# Side-chain requirements of a minibinder against a pear L-dopachrome isomerase

The starting design is a helical minibinder of 94 residues that lies with its second helix across L-dopachrome isomerase from Pyrus ussuriensis x Pyrus communis. All structures and binding effects described here are computed, not measured.

Target sequence: MPTFNLFTDVPVDGVVASDILKDATKAVSKIIGKPESYVMILLNRTLPIASACTEEPAVYAELISIGSIGPGVNEKLSSTIAEVLETKLSIDSSRSYIKFYDVERSFFGFNGSTF

Starting binder sequence: SNLTPEERRAALRRHRREARANLSEAMALIPSDIIRALYHIEEALNYANEYVLTSGDPADEARFTAFLEAHAGVNPLDKEDLRRLIRSFRRLLQ

Folding the sequences together gives this model.
Amino acid sequence: MPTFNLFTDVPVDGVVASDILKDATKAVSKIIGKPESYVMILLNRTLPIASACTEEPAVYAELISIGSIGPGVNEKLSSTIAEVLETKLSIDSSRSYIKFYDVERSFFGFNGSTF
Amino acid sequence: SNLTPEERRAALRRHRREARANLSEAMALIPSDIIRALYHIEEALNYANEYVLTSGDPADEARFTAFLEAHAGVNPLDKEDLRRLIRSFRRLLQ
């Protein structure tokens, strides 16, 4: 069950936010190789961010997954998400960061238990 | 990946075999432990994704993508949804 957590300083309106959630769900589903119903996307908007000594538009993200990630998958997801955010939010790809977390199933809770 | 043709073929066979083994485990677990069944479905999906990446064949990627789209709305806690997904997945792996 992939979880993708997005943090941005951009004040994203509700229509654009919904659009980003849909696009990110499709991208994560295709690239990680899980049904869309297995994907969770969080969008945390309007958060102060400083990067490279400026407060220009930026994004930090985390992908948490039980396997299914590695150099090839990670590069493809990083590229695809950067394109989505540049298109939707005008965030330069040089100001987009993603950290990837490959977690063991017992460290990921769901439905009141672990996997 | 810098696999020899022989290493690639062996990896493809292993990924397919491991995916199928996990689907058998998942099917057996659905009546009694649906969360553990989900873990095995996720492992099978992991192996299928590795198969696609190792293959490098766009046709394999397209088939797997179509399968994921067909089950985009699967309810992870619905036994019949999971059984249906597993049966479809087994056909994909044939």
């Amino acid at each position: 069950m992939p979880t993708f957590n997005l943090f941005t300083d951009v004040p994203v309106d509700g229509v654009v936010a919904s659009d980003i959630l849909k696009d990110a769900t499709k991208a994560v589903s295709k690239i990680i190789g899980k049904p869309e119903s297995y994907v969770m996307i969080l969008l945390n908007r309007t958060l102060p961010i400083a990067s490279a000594c400026t407060e220009e538009p930026a994004v930090y993200a985390e992908l948490i997954s039980i396997g299914s990630i590695g150099p090839g998958v990670n590069e493809k997801l990083s590229s695809t998400i950067a394109e989505v955010l540049e298109t939707k939010l005008s965030i330069d790809s040089s100001r987009s960061y993603i950290k990837f977390y490959d977690v063991e199933r017992s460290f990921f809770g769901f439905n009141g238990s672990t996997f | 990946s810098n696999l020899t043709p022989e290493e690639r073929r062996a990896a493809l066979r292993r990924h397919r075999r491991e995916a199928r083994a996990n689907l058998s485990e998942a099917m057996a677990l659905i009546p009694s432990d649906i969360i553990r069944a989900l873990y095995h479905i996720e492992e099978a999906l992991n192996y299928a994704n590795e198969y696609v990446l190792t293959s490098g064949d766009p046709a394999d990627e397209a088939r797997f993508t179509a399968f994921l789209e067909a089950h985009a709305g699967v309810n992870p806690l619905d036994k019949e949804d999971l059984r249906r997904l597993i049966r479809s997945f087994r056909r994909l792996l044939q």

On the binder's helix 2, Ile35, Leu38 and Tyr39 meet the target's C-terminal region around Phe110 and Phe115, while Glu42, Leu45 and Asn46 gather around target Lys34. Helix 3 covers the target loop from Gly33 to Pro35, and the binder loop that follows hydrogen-bonds to target Ser37. Each trial mutates the best design so far, called the reference.

## Trial 1. Y39R

Y39R is likely to benefit binding relative to the starting design. Like the tyrosine, the arginine on helix 2 packs against target Arg105 and Phe115, but it adds a hydrogen bond to the Phe115 backbone. Binder Glu43 gains a salt bridge to Arg105, and binder Arg36 no longer sits close to that like charge. These polar improvements may outweigh binder Glu42's lost contact with target Met1. Y39R enters the reference.

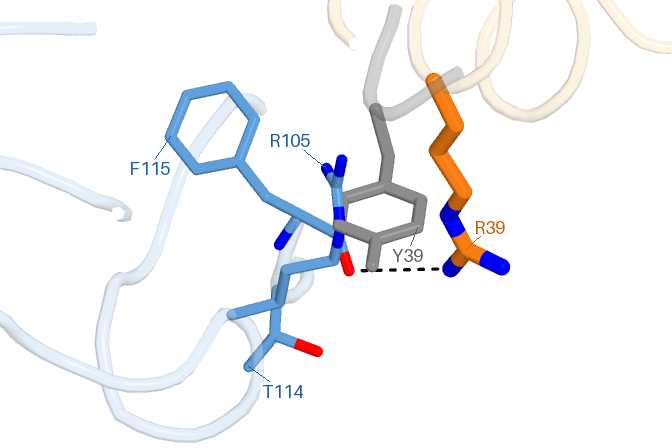
Y39R beside target Arg105, Thr114 and Phe115, with the old side chain in gray, the new one in orange and target residues in blue. Each close-up shows one of several predicted models, with close polar atoms joined by dashes; the text follows the consensus of the predictions, so the two can differ.

## Trial 2. R39G

Relative to the reference, R39G is predicted to favor complex formation. Glycine only grazes target Arg105 and Phe115, and the new hydrogen bond and salt bridge both disappear. However, binder Ile35 now reaches target Ser113, binder Leu38 reaches Phe115, and binder Glu42 regains its bond to the target Met1 backbone. Removing bulk plausibly lets the neighboring side chains seat better. Gly39 is kept.

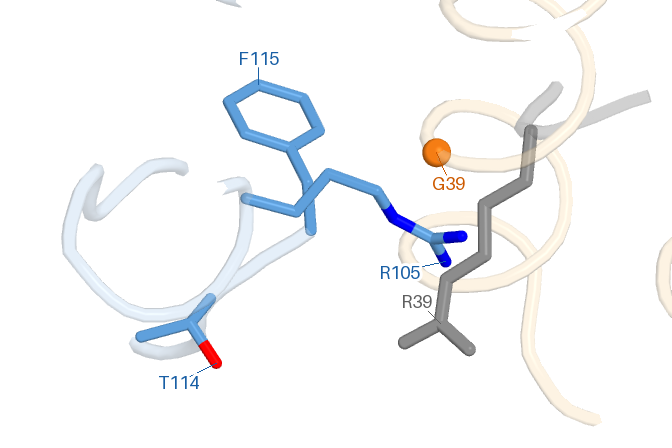
R39G with target Arg105, Thr114 and Phe115.

## Trial 3. E42Y/F64L

For E42Y/F64L, the predicted binding outlook is strongly negative. Tyr42, in the middle of helix 2, adds packing on target Ile66 and Phe115 but gives up the glutamate's salt bridge to Lys34. On helix 3, Leu64 loses the phenylalanine's contact with target Gly33, and binder Leu38 and Pro76 both leave target Met1. This trial alone cannot divide the cost between the mutations, and neither is kept.

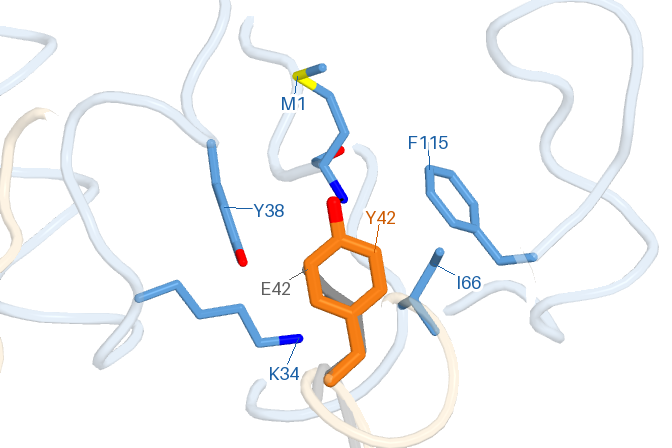
E42Y with target Met1, Lys34, Tyr38, Ile66 and Phe115.

## Trial 4. E42Y

Under E42Y alone, predicted affinity goes down. The ring packs on target Met1, Pro2, Lys34, Tyr38 and Ile66, yet the salt bridge is lost and binder Leu38 and Pro76 again leave Met1. A rigid aromatic group may be too bulky here. The milder decline suggests that F64L added a penalty of its own in trial 3. The reference stands.

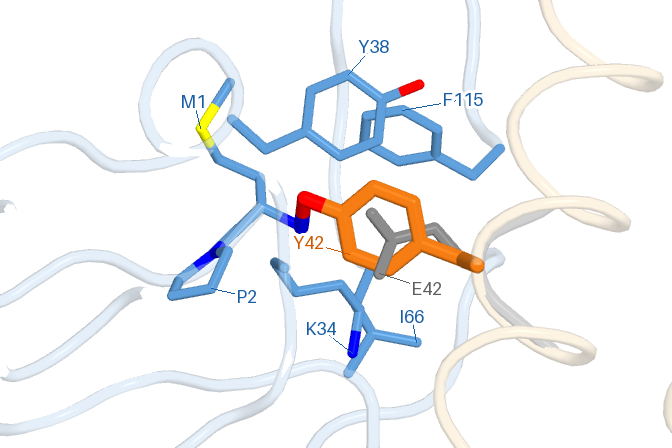
E42Y with target Met1, Pro2, Lys34, Tyr38, Ile66 and Phe115.

## Trial 5. R36K/E42M

R36K/E42M is expected to strengthen binding. Binder Arg36 had only brushed the target, whereas Lys36 packs on target Phe115 and hydrogen-bonds through its backbone to Arg105. Met42 gives up the glutamate's polar bonds and packs among target Met1, Lys34, Tyr38, Ile66 and Phe115. The salt bridge thus appears dispensable, and a flexible nonpolar chain may fit where a ring does not. Both mutations are carried forward, their separate contributions unknown.

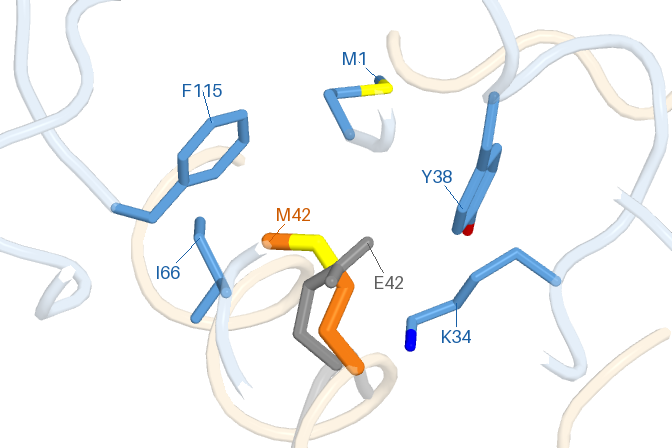
E42M with target Met1, Lys34, Tyr38, Ile66 and Phe115.

## Trial 6. L38P/V74I

In the model, L38P/V74I strongly disfavors complex formation. In the binder loop, Ile74 reproduces valine's contacts with target Pro35, Ser37 and Tyr38. Pro38 loses target Phe110, while binder Ile35 loses both Phe110 and Phe115. Proline lacks the amide hydrogen needed within a helix, so distortion of helix 2 is the likelier cause, although it is not tested alone. The pair is discarded.

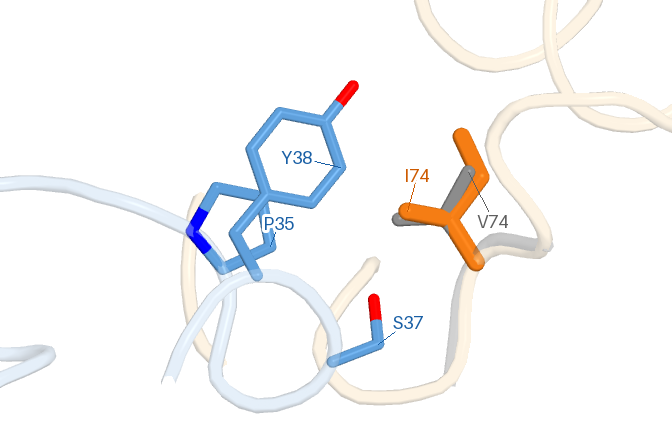
V74I with target Pro35, Ser37 and Tyr38.

## Trial 7. N49S/F64L

The computed outlook for binding with N49S/F64L is negative. On helix 2, Ser49 hydrogen-bonds to the backbone of target Ile32, which Asn49 only skims in this reference. Leu64 again makes no steady contact, and binder Asn46 loses its packing on target Ser68. Together with trial 3, this suggests that leucine cannot replace a ring lying over target Gly33. Neither mutation is retained.

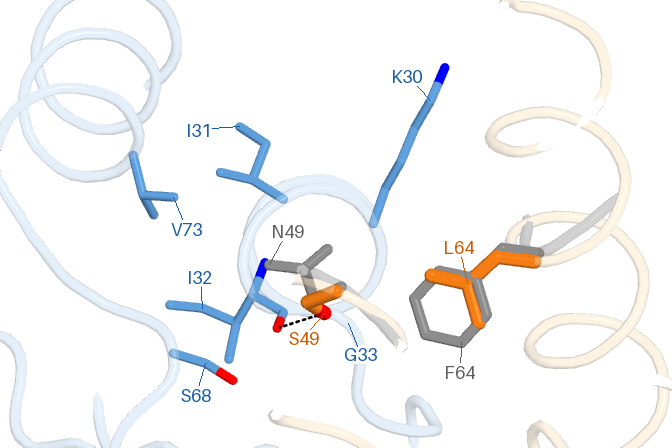
N49S/F64L with target Lys30, Ile31, Ile32, Gly33, Ser68 and Val73.

## Trial 8. H15L/I35V

With H15L/I35V, modelled affinity rises. Position 15, on helix 1, has no steady target contact as either residue, and the smaller Val35 packs on target Phe110, Ser113 and Phe115 just as isoleucine does. The contacts do not explain the gain. Both mutations join the reference.

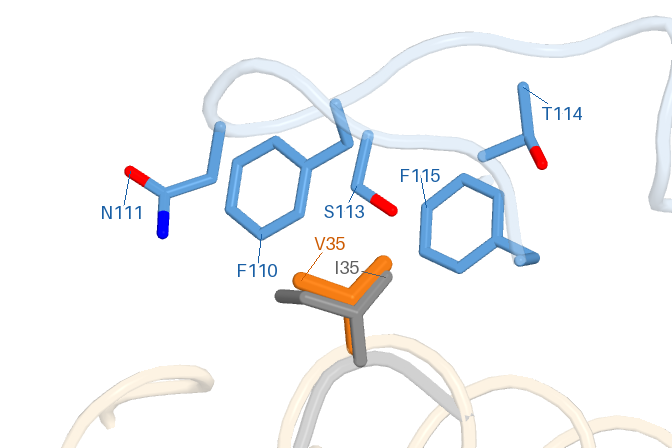
I35V with target Phe110, Asn111, Ser113, Thr114 and Phe115.

## Trial 9. G39Y/E43D

G39Y/E43D is likely to be highly detrimental to binding. The restored tyrosine packs on target Arg105, while the shorter Asp43 loses the glutamate's contact with that residue. Binder Val35 leaves target Ser113, and binder Lys36 loses both Arg105 and Phe115. This is consistent with bulk at position 39 crowding out its neighbors, although the aspartate may contribute. The reference is unchanged.

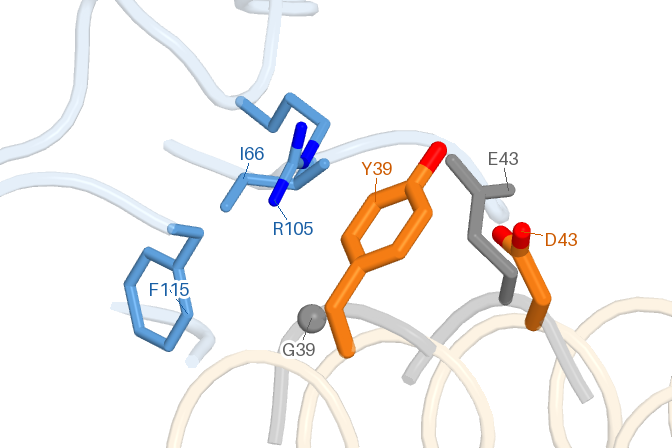
G39Y/E43D with target Ile66, Arg105 and Phe115.

## Trial 10. L68F

Compared with the reference, L68F is predicted to disfavor the complex markedly. Leucine on helix 3 spans target Gly33, Lys34 and Pro35, whereas phenylalanine touches only Gly33. Binder Phe64 loses that glycine, and binder Pro76 loses target Met1 and Phe110. Despite new hydrogen bonds from helix 2, the larger ring seems to disturb the fit of helix 3 and the following loop. Leu68 stays.

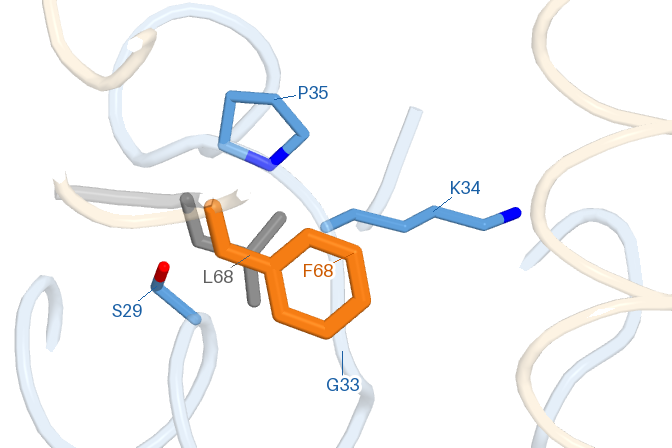
L68F with target Ser29, Gly33, Lys34 and Pro35.

## Trial 11. V35I/E43D

For V35I/E43D, the predicted effect on binding is roughly neutral. Ile35 keeps target Phe110 and Phe115 but not Ser113. Asp43 forms a salt bridge with target Arg105, while binder Lys36 loses its backbone bond to it. Unless the mutations offset each other, both are tolerated, which points to Tyr39 as the main liability in trial 9. The reference keeps Val35 and Glu43.

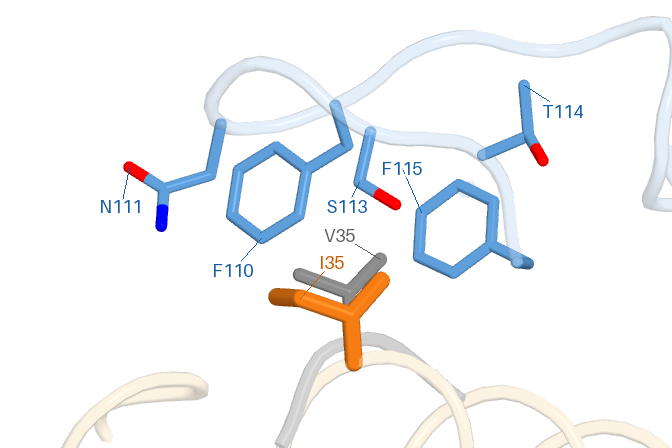
V35I with target Phe110, Asn111, Ser113, Thr114 and Phe115.

## Trial 12. N46T

Under N46T, computed affinity falls. Asparagine at this helix 2 position hydrogen-bonds to both target Lys34 and the Ile66 backbone. Threonine keeps the Ile66 bond and adds one to target Ser68, but loses Lys34. The shorter, branched side chain apparently cannot bridge the two target loops. Asn46 remains.

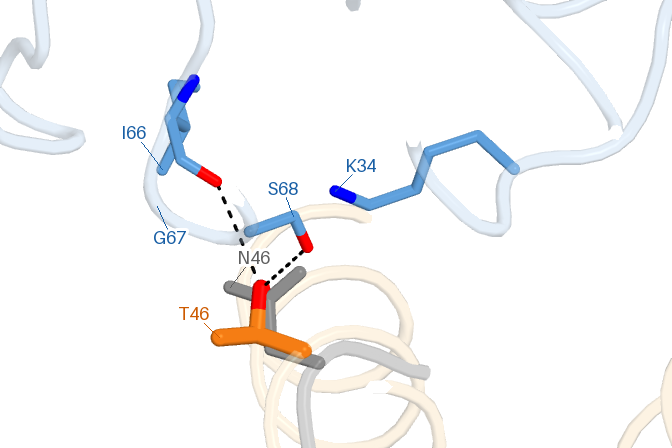
N46T with target Lys34, Ile66, Gly67 and Ser68.

## Trial 13. L85M

L85M is expected to be about neutral for binding. From helix 4, leucine lies at the limit of contact with target Pro35 and Tyr38, and methionine reaches far enough to pack on Pro35. This peripheral contact seems to add little, and the mutation is not adopted.

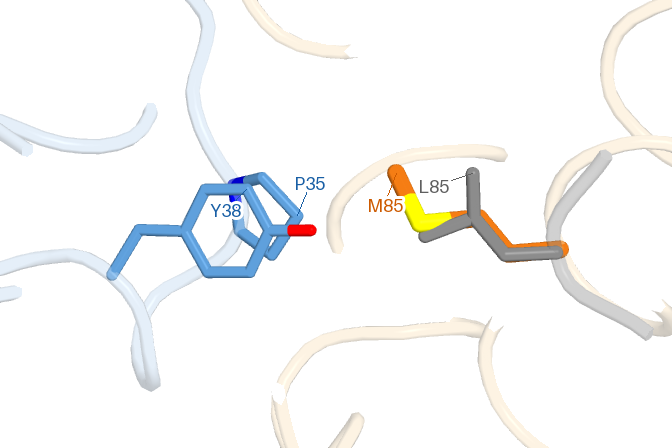
L85M with target Pro35 and Tyr38.

## Trial 14. N46D

N46D is predicted to disfavor complex formation severely. Aspartate forms a salt bridge with target Lys34 and a hydrogen bond with Ser68, but it has no donor for the Ile66 backbone and loses that bond. Binder Met42 also leaves Ile66. Threonine and aspartate each keep only one of asparagine's hydrogen-bond partners, suggesting that this site favors an amide able both to donate and to accept. The reference stands.

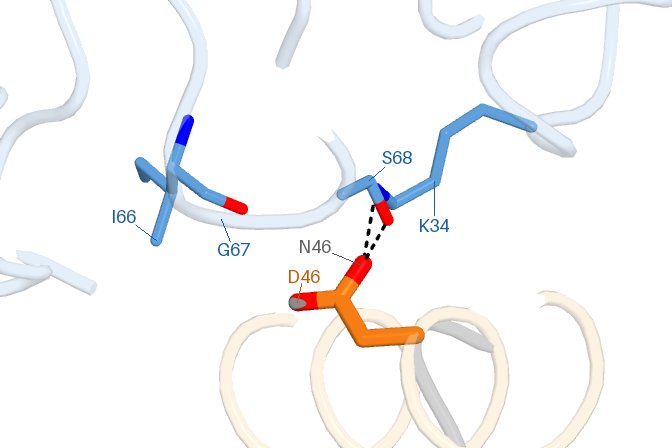
N46D with target Lys34, Ile66, Gly67 and Ser68.

## Trial 15. G73N

The modelled binding outlook for G73N is essentially neutral. Both residues make only glancing contact with target Ser37 from this position in the binder loop, so the added amide appears to find no useful partner. Gly73 is retained.

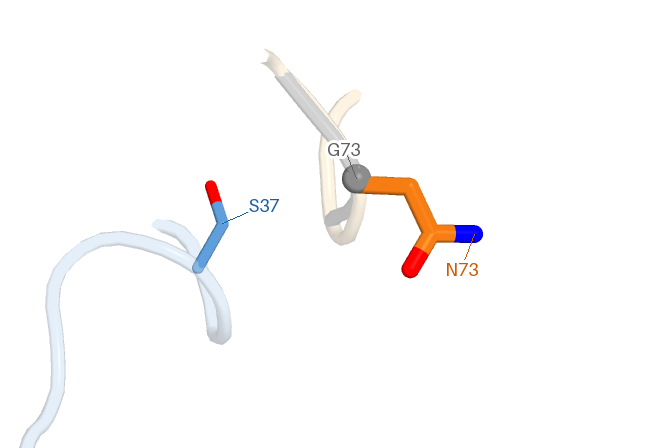
G73N with target Ser37.

## Trial 16. M42I/L85I

Under M42I/L85I, predicted affinity holds about steady. Ile42 keeps target Lys34, Ile66 and Phe115 but loses Met1 and Tyr38, the latter now contacted by binder Leu45. Ile85 remains as marginal as leucine. Position 42 thus seems to accept more than one aliphatic shape. The pair is not carried forward.

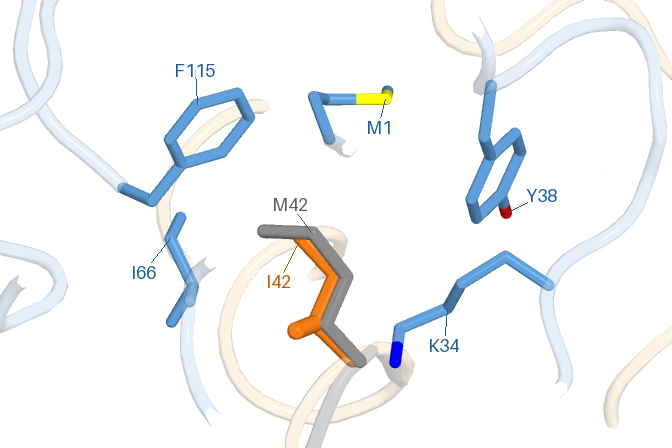
M42I with target Met1, Lys34, Tyr38, Ile66 and Phe115.

## The final design and the target's preferences

The best design is the reference established in trial 8, carrying H15L/I35V/R36K/Y39G/E42M. It is predicted to bind far better than the starting design, and its interface is modelled with confidence.

Final binder sequence: SNLTPEERRAALRRLRREARANLSEAMALIPSDIVKALGHIMEALNYANEYVLTSGDPADEARFTAFLEAHAGVNPLDKEDLRRLIRSFRRLLQ

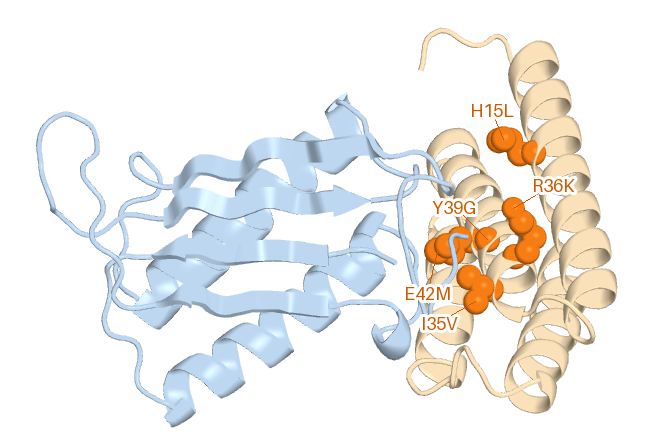
The whole final complex, with the target in pale blue, the binder in pale orange and side chains that differ from the start as orange spheres.

Along the binder's helix 2, the predictions favor valine or isoleucine at 35 and leucine at 38 against target Phe110 and Phe115, with glycine leaving room at 39. Lys36, favored together with Met42, and an acidic residue at 43 lie by target Arg105. Position 42 suits methionine or isoleucine against target Lys34, Ile66 and Phe115, and position 46 favors asparagine, linking Lys34 to the Ile66 backbone.

On helix 3, the models prefer Phe64 and Leu68 over the target's Gly33 to Pro35 loop. Binder Ala72 and Val74 supply backbone hydrogen bonds to target Ser37, and binder Pro76 and Leu77 pack on Phe110, while positions 73 and 85 appear permissive. The predictions argue against tyrosine at 39 or 42, phenylalanine at 68, threonine or aspartate at 46 and, less directly, proline at 38 or leucine at 64. Extra bulk or a new salt bridge is not expected to help where it displaces the packing and hydrogen bonds around it.